# Designing a minibinder for a bacterial (2Fe-2S)-binding protein

The site on this bacterial (2Fe-2S)-binding protein poses a problem of mixed chemistry. Its strands display valine, isoleucine and threonine, while its loops add prolines, a histidine, a glutamate and exposed backbone. A binder has to cover the nonpolar surface while accommodating the polar groups beside it. All structures and outcomes here are predictions rather than measurements, and real binding may differ.

Target sequence: MAKEKTWVATVAEIPPGRLHYVDIDGLPIALANVAGTIYAFGDSCRHEGGPLSAGVLIEDTVTCPWHGWTYSVRTGKAIVPPIGIRIPVYEVSVEEEDVFVVVDWPDG

Starting binder: QSEKEIIYLFLEKNYPGLAYQYRRYFNGDGDDDDEEIKAFEKIFEKFYEKNRDDFEEFIKELQ

Co-folded model of the target and the binder:
Amino acid sequence: MAKEKTWVATVAEIPPGRLHYVDIDGLPIALANVAGTIYAFGDSCRHEGGPLSAGVLIEDTVTCPWHGWTYSVRTGKAIVPPIGIRIPVYEVSVEEEDVFVVVDWPDG
Amino acid sequence: QSEKEIIYLFLEKNYPGLAYQYRRYFNGDGDDDDEEIKAFEKIFEKFYEKNRDDFEEFIKELQ
Repeated sequence: MAKEKTWVATVAEIPPGRLHYVDIDGLPIALANVAGTIYAFGDSCRHEGGPLSAGVLIEDTVTCPWHGWTYSVRTGKAIVPPIGIRIPVYEVSVEEEDVFVVVDWPDG
Repeated sequence: QSEKEIIYLFLEKNYPGLAYQYRRYFNGDGDDDDEEIKAFEKIFEKFYEKNRDDFEEFIKELQ
């Protein structure tokens, strides 16, 4: 089984406009609530590894607290600077008050 | 002039990543790519409009 759906939080723990950190079996993941829609992405900034969940959410973008690299939470693409780099994004499932993240683990 | 300094102080205190970018793109030598500067300007405008009240309160505290 390569794909796993993991409970990470309640919806109430991630209010609109907020970032939330979770660790799924060693995989650091940030969650962002953009006007009621929750997105999940890798927490480690591609620049120097800064924790994106400790940064600032500006509409549907996250800005790293260290050097201000900014990414789309929808696609993971770097917006500032606008280069061909991206962070991983993960599927999110919300069931009533519960938030789940789908991680595609390697077989073996 | 004075407004730029106050904005930087506000950012440095509360949003260090944005402070770094603000200094780089708005107080730098002008070496950065125009597209890079414009990308930051779009993000900063959205941030500023959403945080205008906090910034205005910060100004009042300086007086």

The 63-residue binder meets the site mainly through helices 2 and 3. Each variant is made from, and compared with, the best design so far. Residues belong to the binder unless identified as the target's.

## The histidine loop and neighboring nonpolar surface

Tyr20→Phe/Phe40→Met alters two rings, which rest on target His67 and Val80 respectively. The calculation strongly disfavors this variant. No reliable complex emerges, so the loss of the hydroxyl cannot be separated from the loss of the ring at 40.

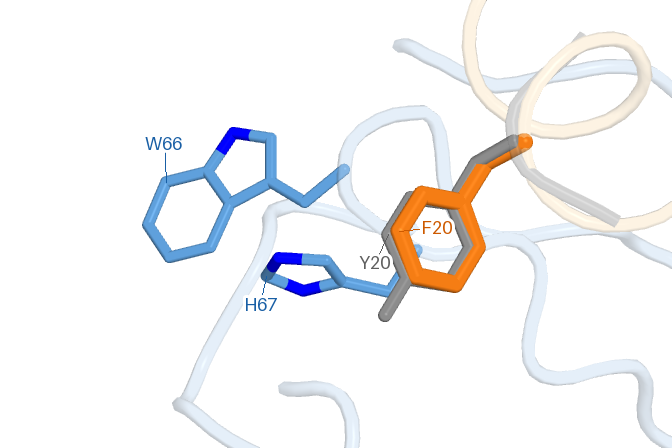
Tyr20→Phe beside target Trp66 and His67, with the old side chain gray, the new one orange and target residues blue. The close-ups each come from a single predicted structure, whose polar contacts are dashed; the description keeps to bonds found in a majority of the models.

Gln21→Gly/Phe47→Thr removes an amide that hydrogen-bonds to the backbone of target His67 and Gly68, and a ring lying on target Ile58. A much weaker binder is expected. Its placement is uncertain, perhaps because both mutations strip away contact surface.

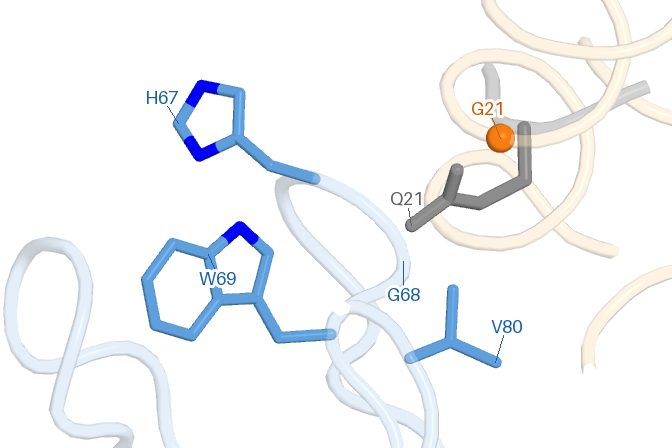
Gln21→Gly near target His67, Gly68 and Trp69.

## Along helix 3

In Glu36→Ser/Glu56→Leu/Ile59→Val, only Glu36 starts in steady contact, against target Pro81 and Pro82. Predicted binding is about the same, and the starting design stays. Ser36 just grazes the prolines and Ala39 leaves target Pro82, suggesting that these contacts are dispensable.

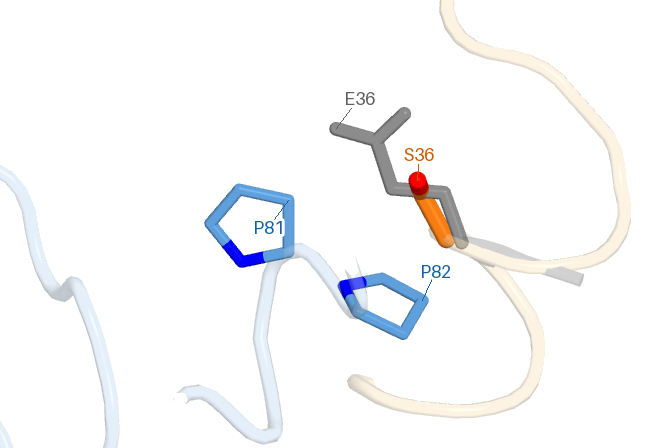
Glu36→Ser beside target Pro81 and Pro82.

Asn27→Met/Lys50→Arg/Ile59→Val changes three residues without a steady target contact. The variant is favored by the calculation and becomes the best design so far. Arg50 lies against target Glu59 and forms a salt bridge, while Met27 and Val59 remain off the interface. Arginine's long reach and broad charged group plausibly explain the gain, though that mutation is never tested alone.

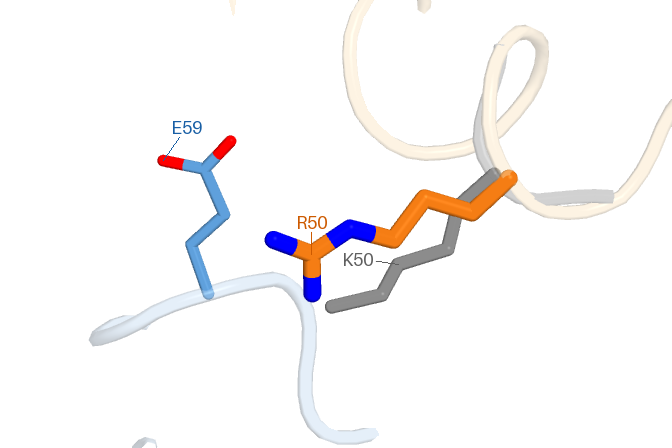
Lys50→Arg beside target Glu59.

## Facing the proline-bearing loops

Gly17→Tyr/Leu18→Met/Ala39→Met involves both helices. Gly17 shares a backbone hydrogen bond with target Pro65, Leu18 covers target Val56, Ile58 and Thr63, and Ala39 sits at target Pro82. This is expected to be a far weaker binder. No dependable arrangement is found; a ring in place of glycine may crowd the target loop.

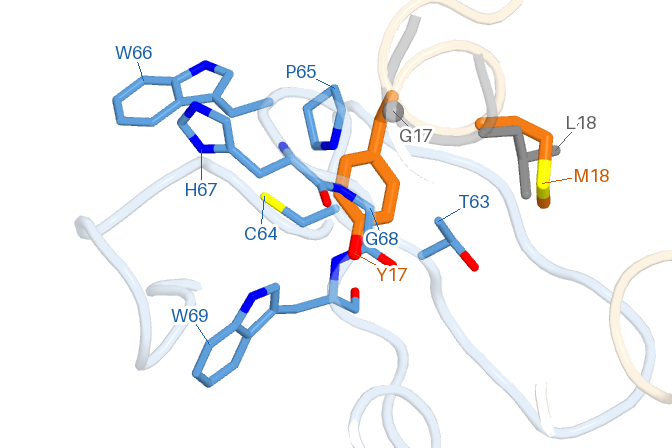
Gly17→Tyr/Leu18→Met laid onto the earlier design's pose, along target Thr63 to Trp69.

Tyr25→Met/Glu35→Arg/Phe47→Tyr replaces residues touching target Val80, Pro82 and Ile58 respectively. It is heavily disfavored by the calculation. Arg35 and Arg50 gain hydrogen bonds to the target backbone, but Met25 and Tyr47 hardly reach their partners, Ile43 leaves target Ile79, and Gln21 loses its bond to target Gly68. The new polar contacts apparently cannot repay the lost packing.

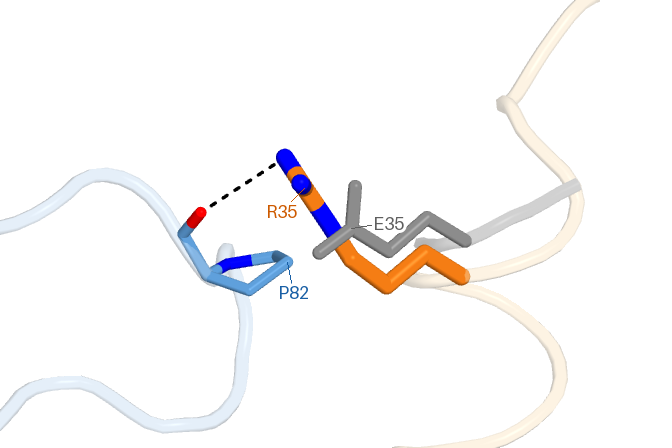
Glu35→Arg beside target Pro82.

Gly17→Leu/Tyr25→Arg/Glu36→Met changes the partners of target Pro65, Val80 and Pro82. Much weaker binding is predicted, with no trustworthy complex. Bulk at 17 or a charge beside the nonpolar valine could be responsible.

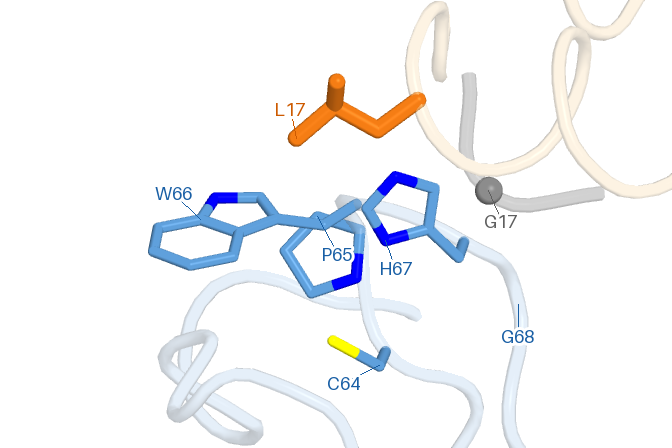
Gly17→Leu laid onto the earlier design's pose, near target Pro65, Trp66 and His67.

Gly17→Glu/Tyr20→Phe revisits the contacts with target Pro65 and His67. The calculation disfavors it by a wide margin and cannot place the binder with confidence. Glutamate may be costly so close to the target backbone, but both variants containing Phe20 fare badly, so the missing hydroxyl is also suspect.

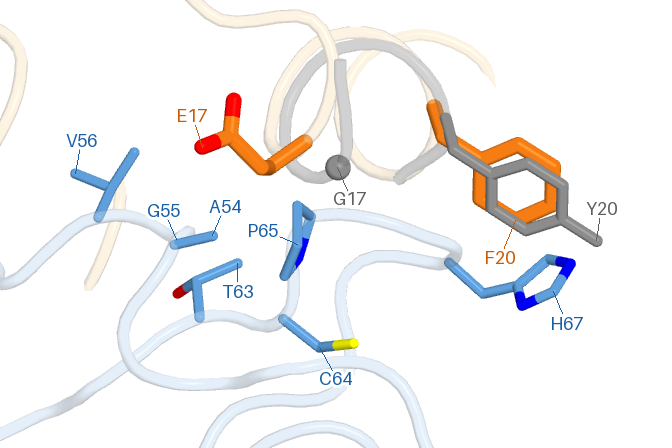
Gly17→Glu/Tyr20→Phe with target Val56, Thr63, Pro65 and His67.

Gln21→Asn/Glu36→Phe/Phe40→Ile shortens the amide bonded to target His67 and Gly68 and replaces the residues on target Pro82 and Val80. The result is expected to be a weaker binder. Phe36 and Ile40 both meet target Val80, but Asn21 bonds only to target Gly68, and Leu18 loses target Ile58. Other contacts come and go, suggesting a shifted, less suitable fit.

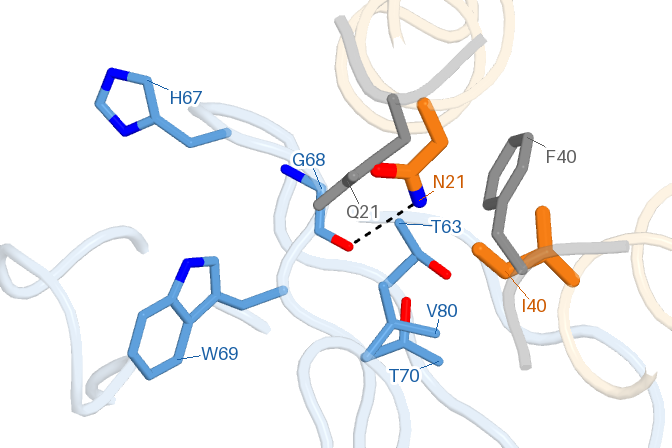
Gln21→Asn/Phe40→Ile with target His67, Gly68 and Val80.

## Helix 2 and the target backbone

Gly17→Val/Tyr20→Met again changes the residues at target Pro65 and His67. The calculation neither favors nor disfavors it, and it is not carried forward. Met20 keeps the histidine contact, while Val17 trades the backbone hydrogen bond for packing against target Thr63 and Pro65. That packing may offset contacts lost by Leu18 and Gln21, so glycine is not strictly required.

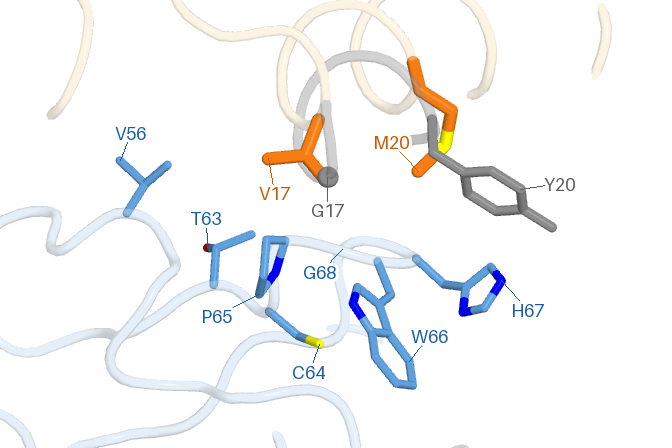
Gly17→Val/Tyr20→Met with target Thr63, Pro65 and His67.

Tyr15→Val/Gln21→Glu/Tyr25→Phe alters a loop residue on target Val56, the amide bonded to the target backbone, and the ring on target Val80. A far weaker binder is expected, and no convincing complex forms. One possible cause is that charged glutamate cannot donate hydrogen bonds as glutamine does.

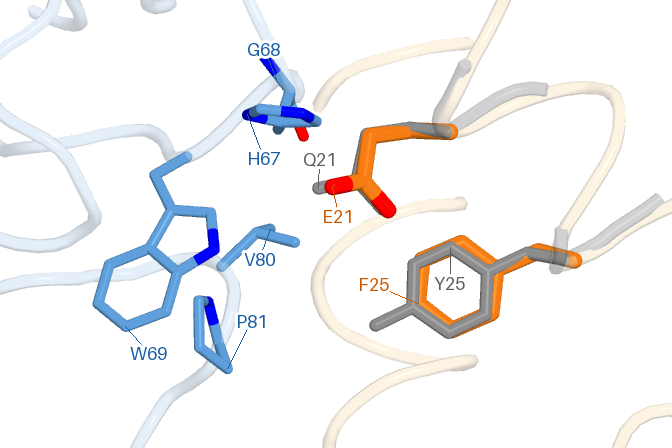
Gln21→Glu/Tyr25→Phe near target His67, Gly68 and Val80.

Gln21→Leu/Glu36→Ser removes the same amide from target His67 and Gly68 and shortens the side chain on target Pro82. This variant is expected to be a stronger binder and becomes the best design so far. Leu21 rests on target Gly68 without hydrogen bonds, Ser36 only brushes the target, and Phe40 loses target Val80. Since Ser36 also appears in a neutral variant, leucine is the likelier contributor, perhaps covering the glycine without the cost of pulling an amide out of water.

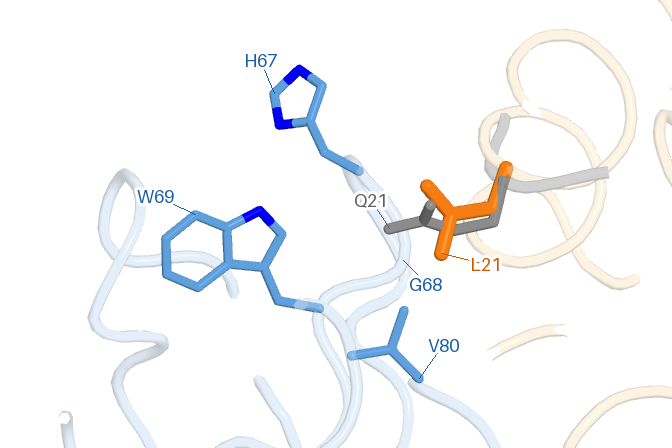
Gln21→Leu near target His67, Gly68, Trp69 and Val80.

## The acidic edge and the central contacts

Tyr20→Arg/Leu21→Pro/Lys46→Glu changes the residues on target His67 and Gly68, along with a lysine salt-bridged to target Glu59. The calculation disfavors it. Arg20 moves to target Trp66, Pro21 meets target Thr63, Pro65 and Gly68, and Gly17 loses its hydrogen bond. Repulsion between Glu46 and target Glu59 probably hurts, and proline may distort helix 2.

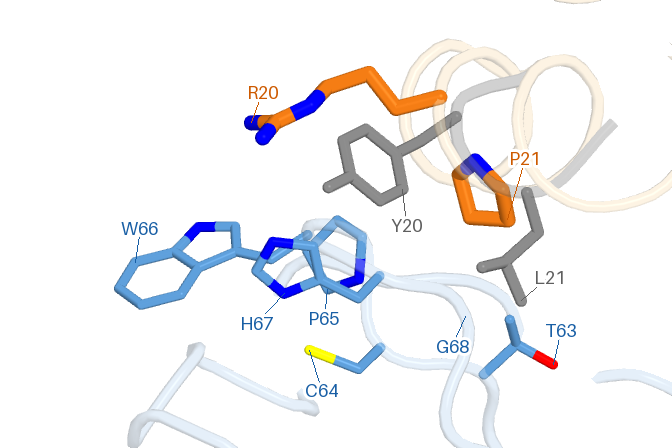
Tyr20→Arg/Leu21→Pro along target Thr63 to Gly68, with the old binder laid onto the new pose.

Pro16→Asp/Ala39→Gly/Lys46→His replaces that salt-bridging lysine and two marginal contacts, Pro16 near target Pro65 and Trp66, and Ala39 near target Ile79 and Val80. Binding is expected to be much weaker. The binder finds no clear position, possibly because histidine is shorter than lysine and mostly neutral, or because glycine loosens helix 3.

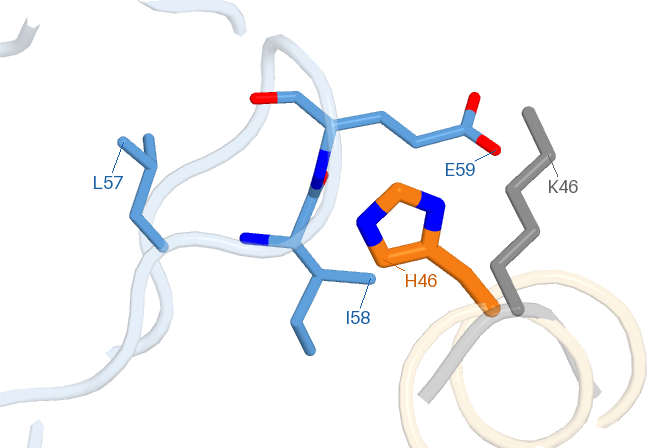
Lys46→His laid onto the earlier design's pose, near target Leu57, Ile58 and Glu59.

Gly17→Met/Leu21→Ala/Glu35→Asp changes the partners of target Pro65, Gly68 and Pro82. It is strongly disfavored by the calculation, which yields no reliable geometry. Adding bulk at 17 while removing it at 21 may unseat helix 2.

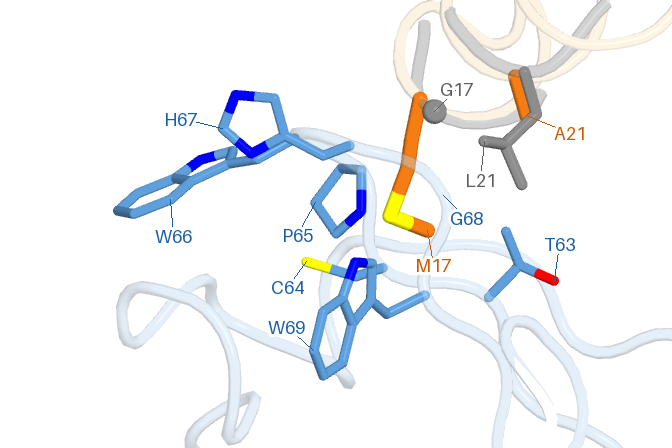
Gly17→Met/Leu21→Ala laid onto the earlier design's pose, along target Thr63 to Trp69.

Ala19→Gly/Tyr25→Leu replaces an alanine with no steady contact and a tyrosine that now only skims target Val80. This is expected to be a much weaker binder. Leu25 skims the same valine, and small shifts at Leu21 and Ile43 do not explain the drop. Glycine may destabilize the helix.

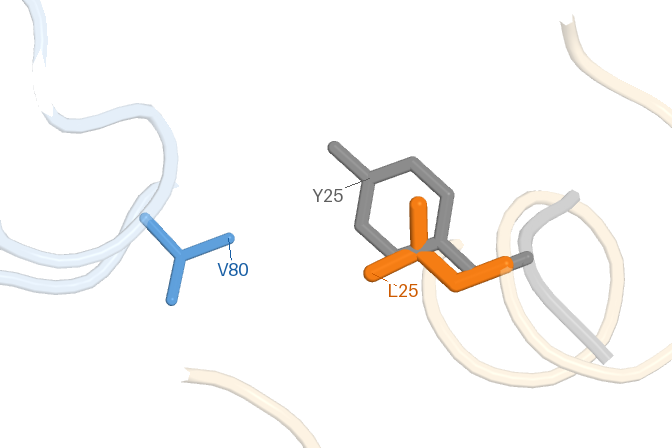
Tyr25→Leu beside target Val80.

## The whole interface

The best design overall carries Gln21→Leu/Asn27→Met/Glu36→Ser/Lys50→Arg/Ile59→Val. The calculation strongly favors it over the start and predicts its interface with confidence.

Final binder: QSEKEIIYLFLEKNYPGLAYLYRRYFMGDGDDDDESIKAFEKIFEKFYERNRDDFEEFVKELQ

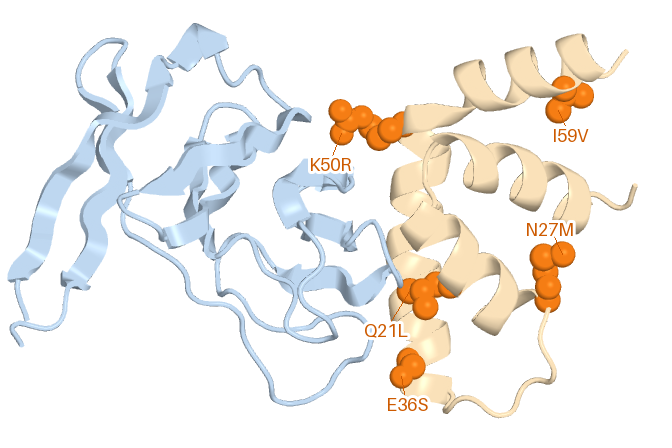
The final complex, with the target pale blue, the binder pale orange and side chains that differ from the start as orange spheres.

The predictions favor a largely nonpolar face over the target's strands: Tyr15 on target Val56, Leu18 across target Val56, Ile58 and Thr63, and Phe47 on target Ile58. Ile43 extends this face over target Thr61, Thr70 and Ile79, while Glu35 touches target Pro82.

Along the histidine loop, they favor Gly17 bonded to the backbone of target Pro65, Tyr20 against target His67, and a nonpolar leucine at 21 over target Gly68. Valine at 17 with methionine at 20 is tolerated. Near target Glu59 they favor positive charge, supplied by Lys46 and possibly Arg50, although the latter is not among the final design's steady contacts.

The disfavored variants all combine mutations, so the cautions are inferences. The predictions argue against side chains larger than valine at 17, phenylalanine at 20, small or acidic residues at 21, replacing Tyr25 or Phe47, removing the positive charge at 46, and adding glycine or proline within the helices.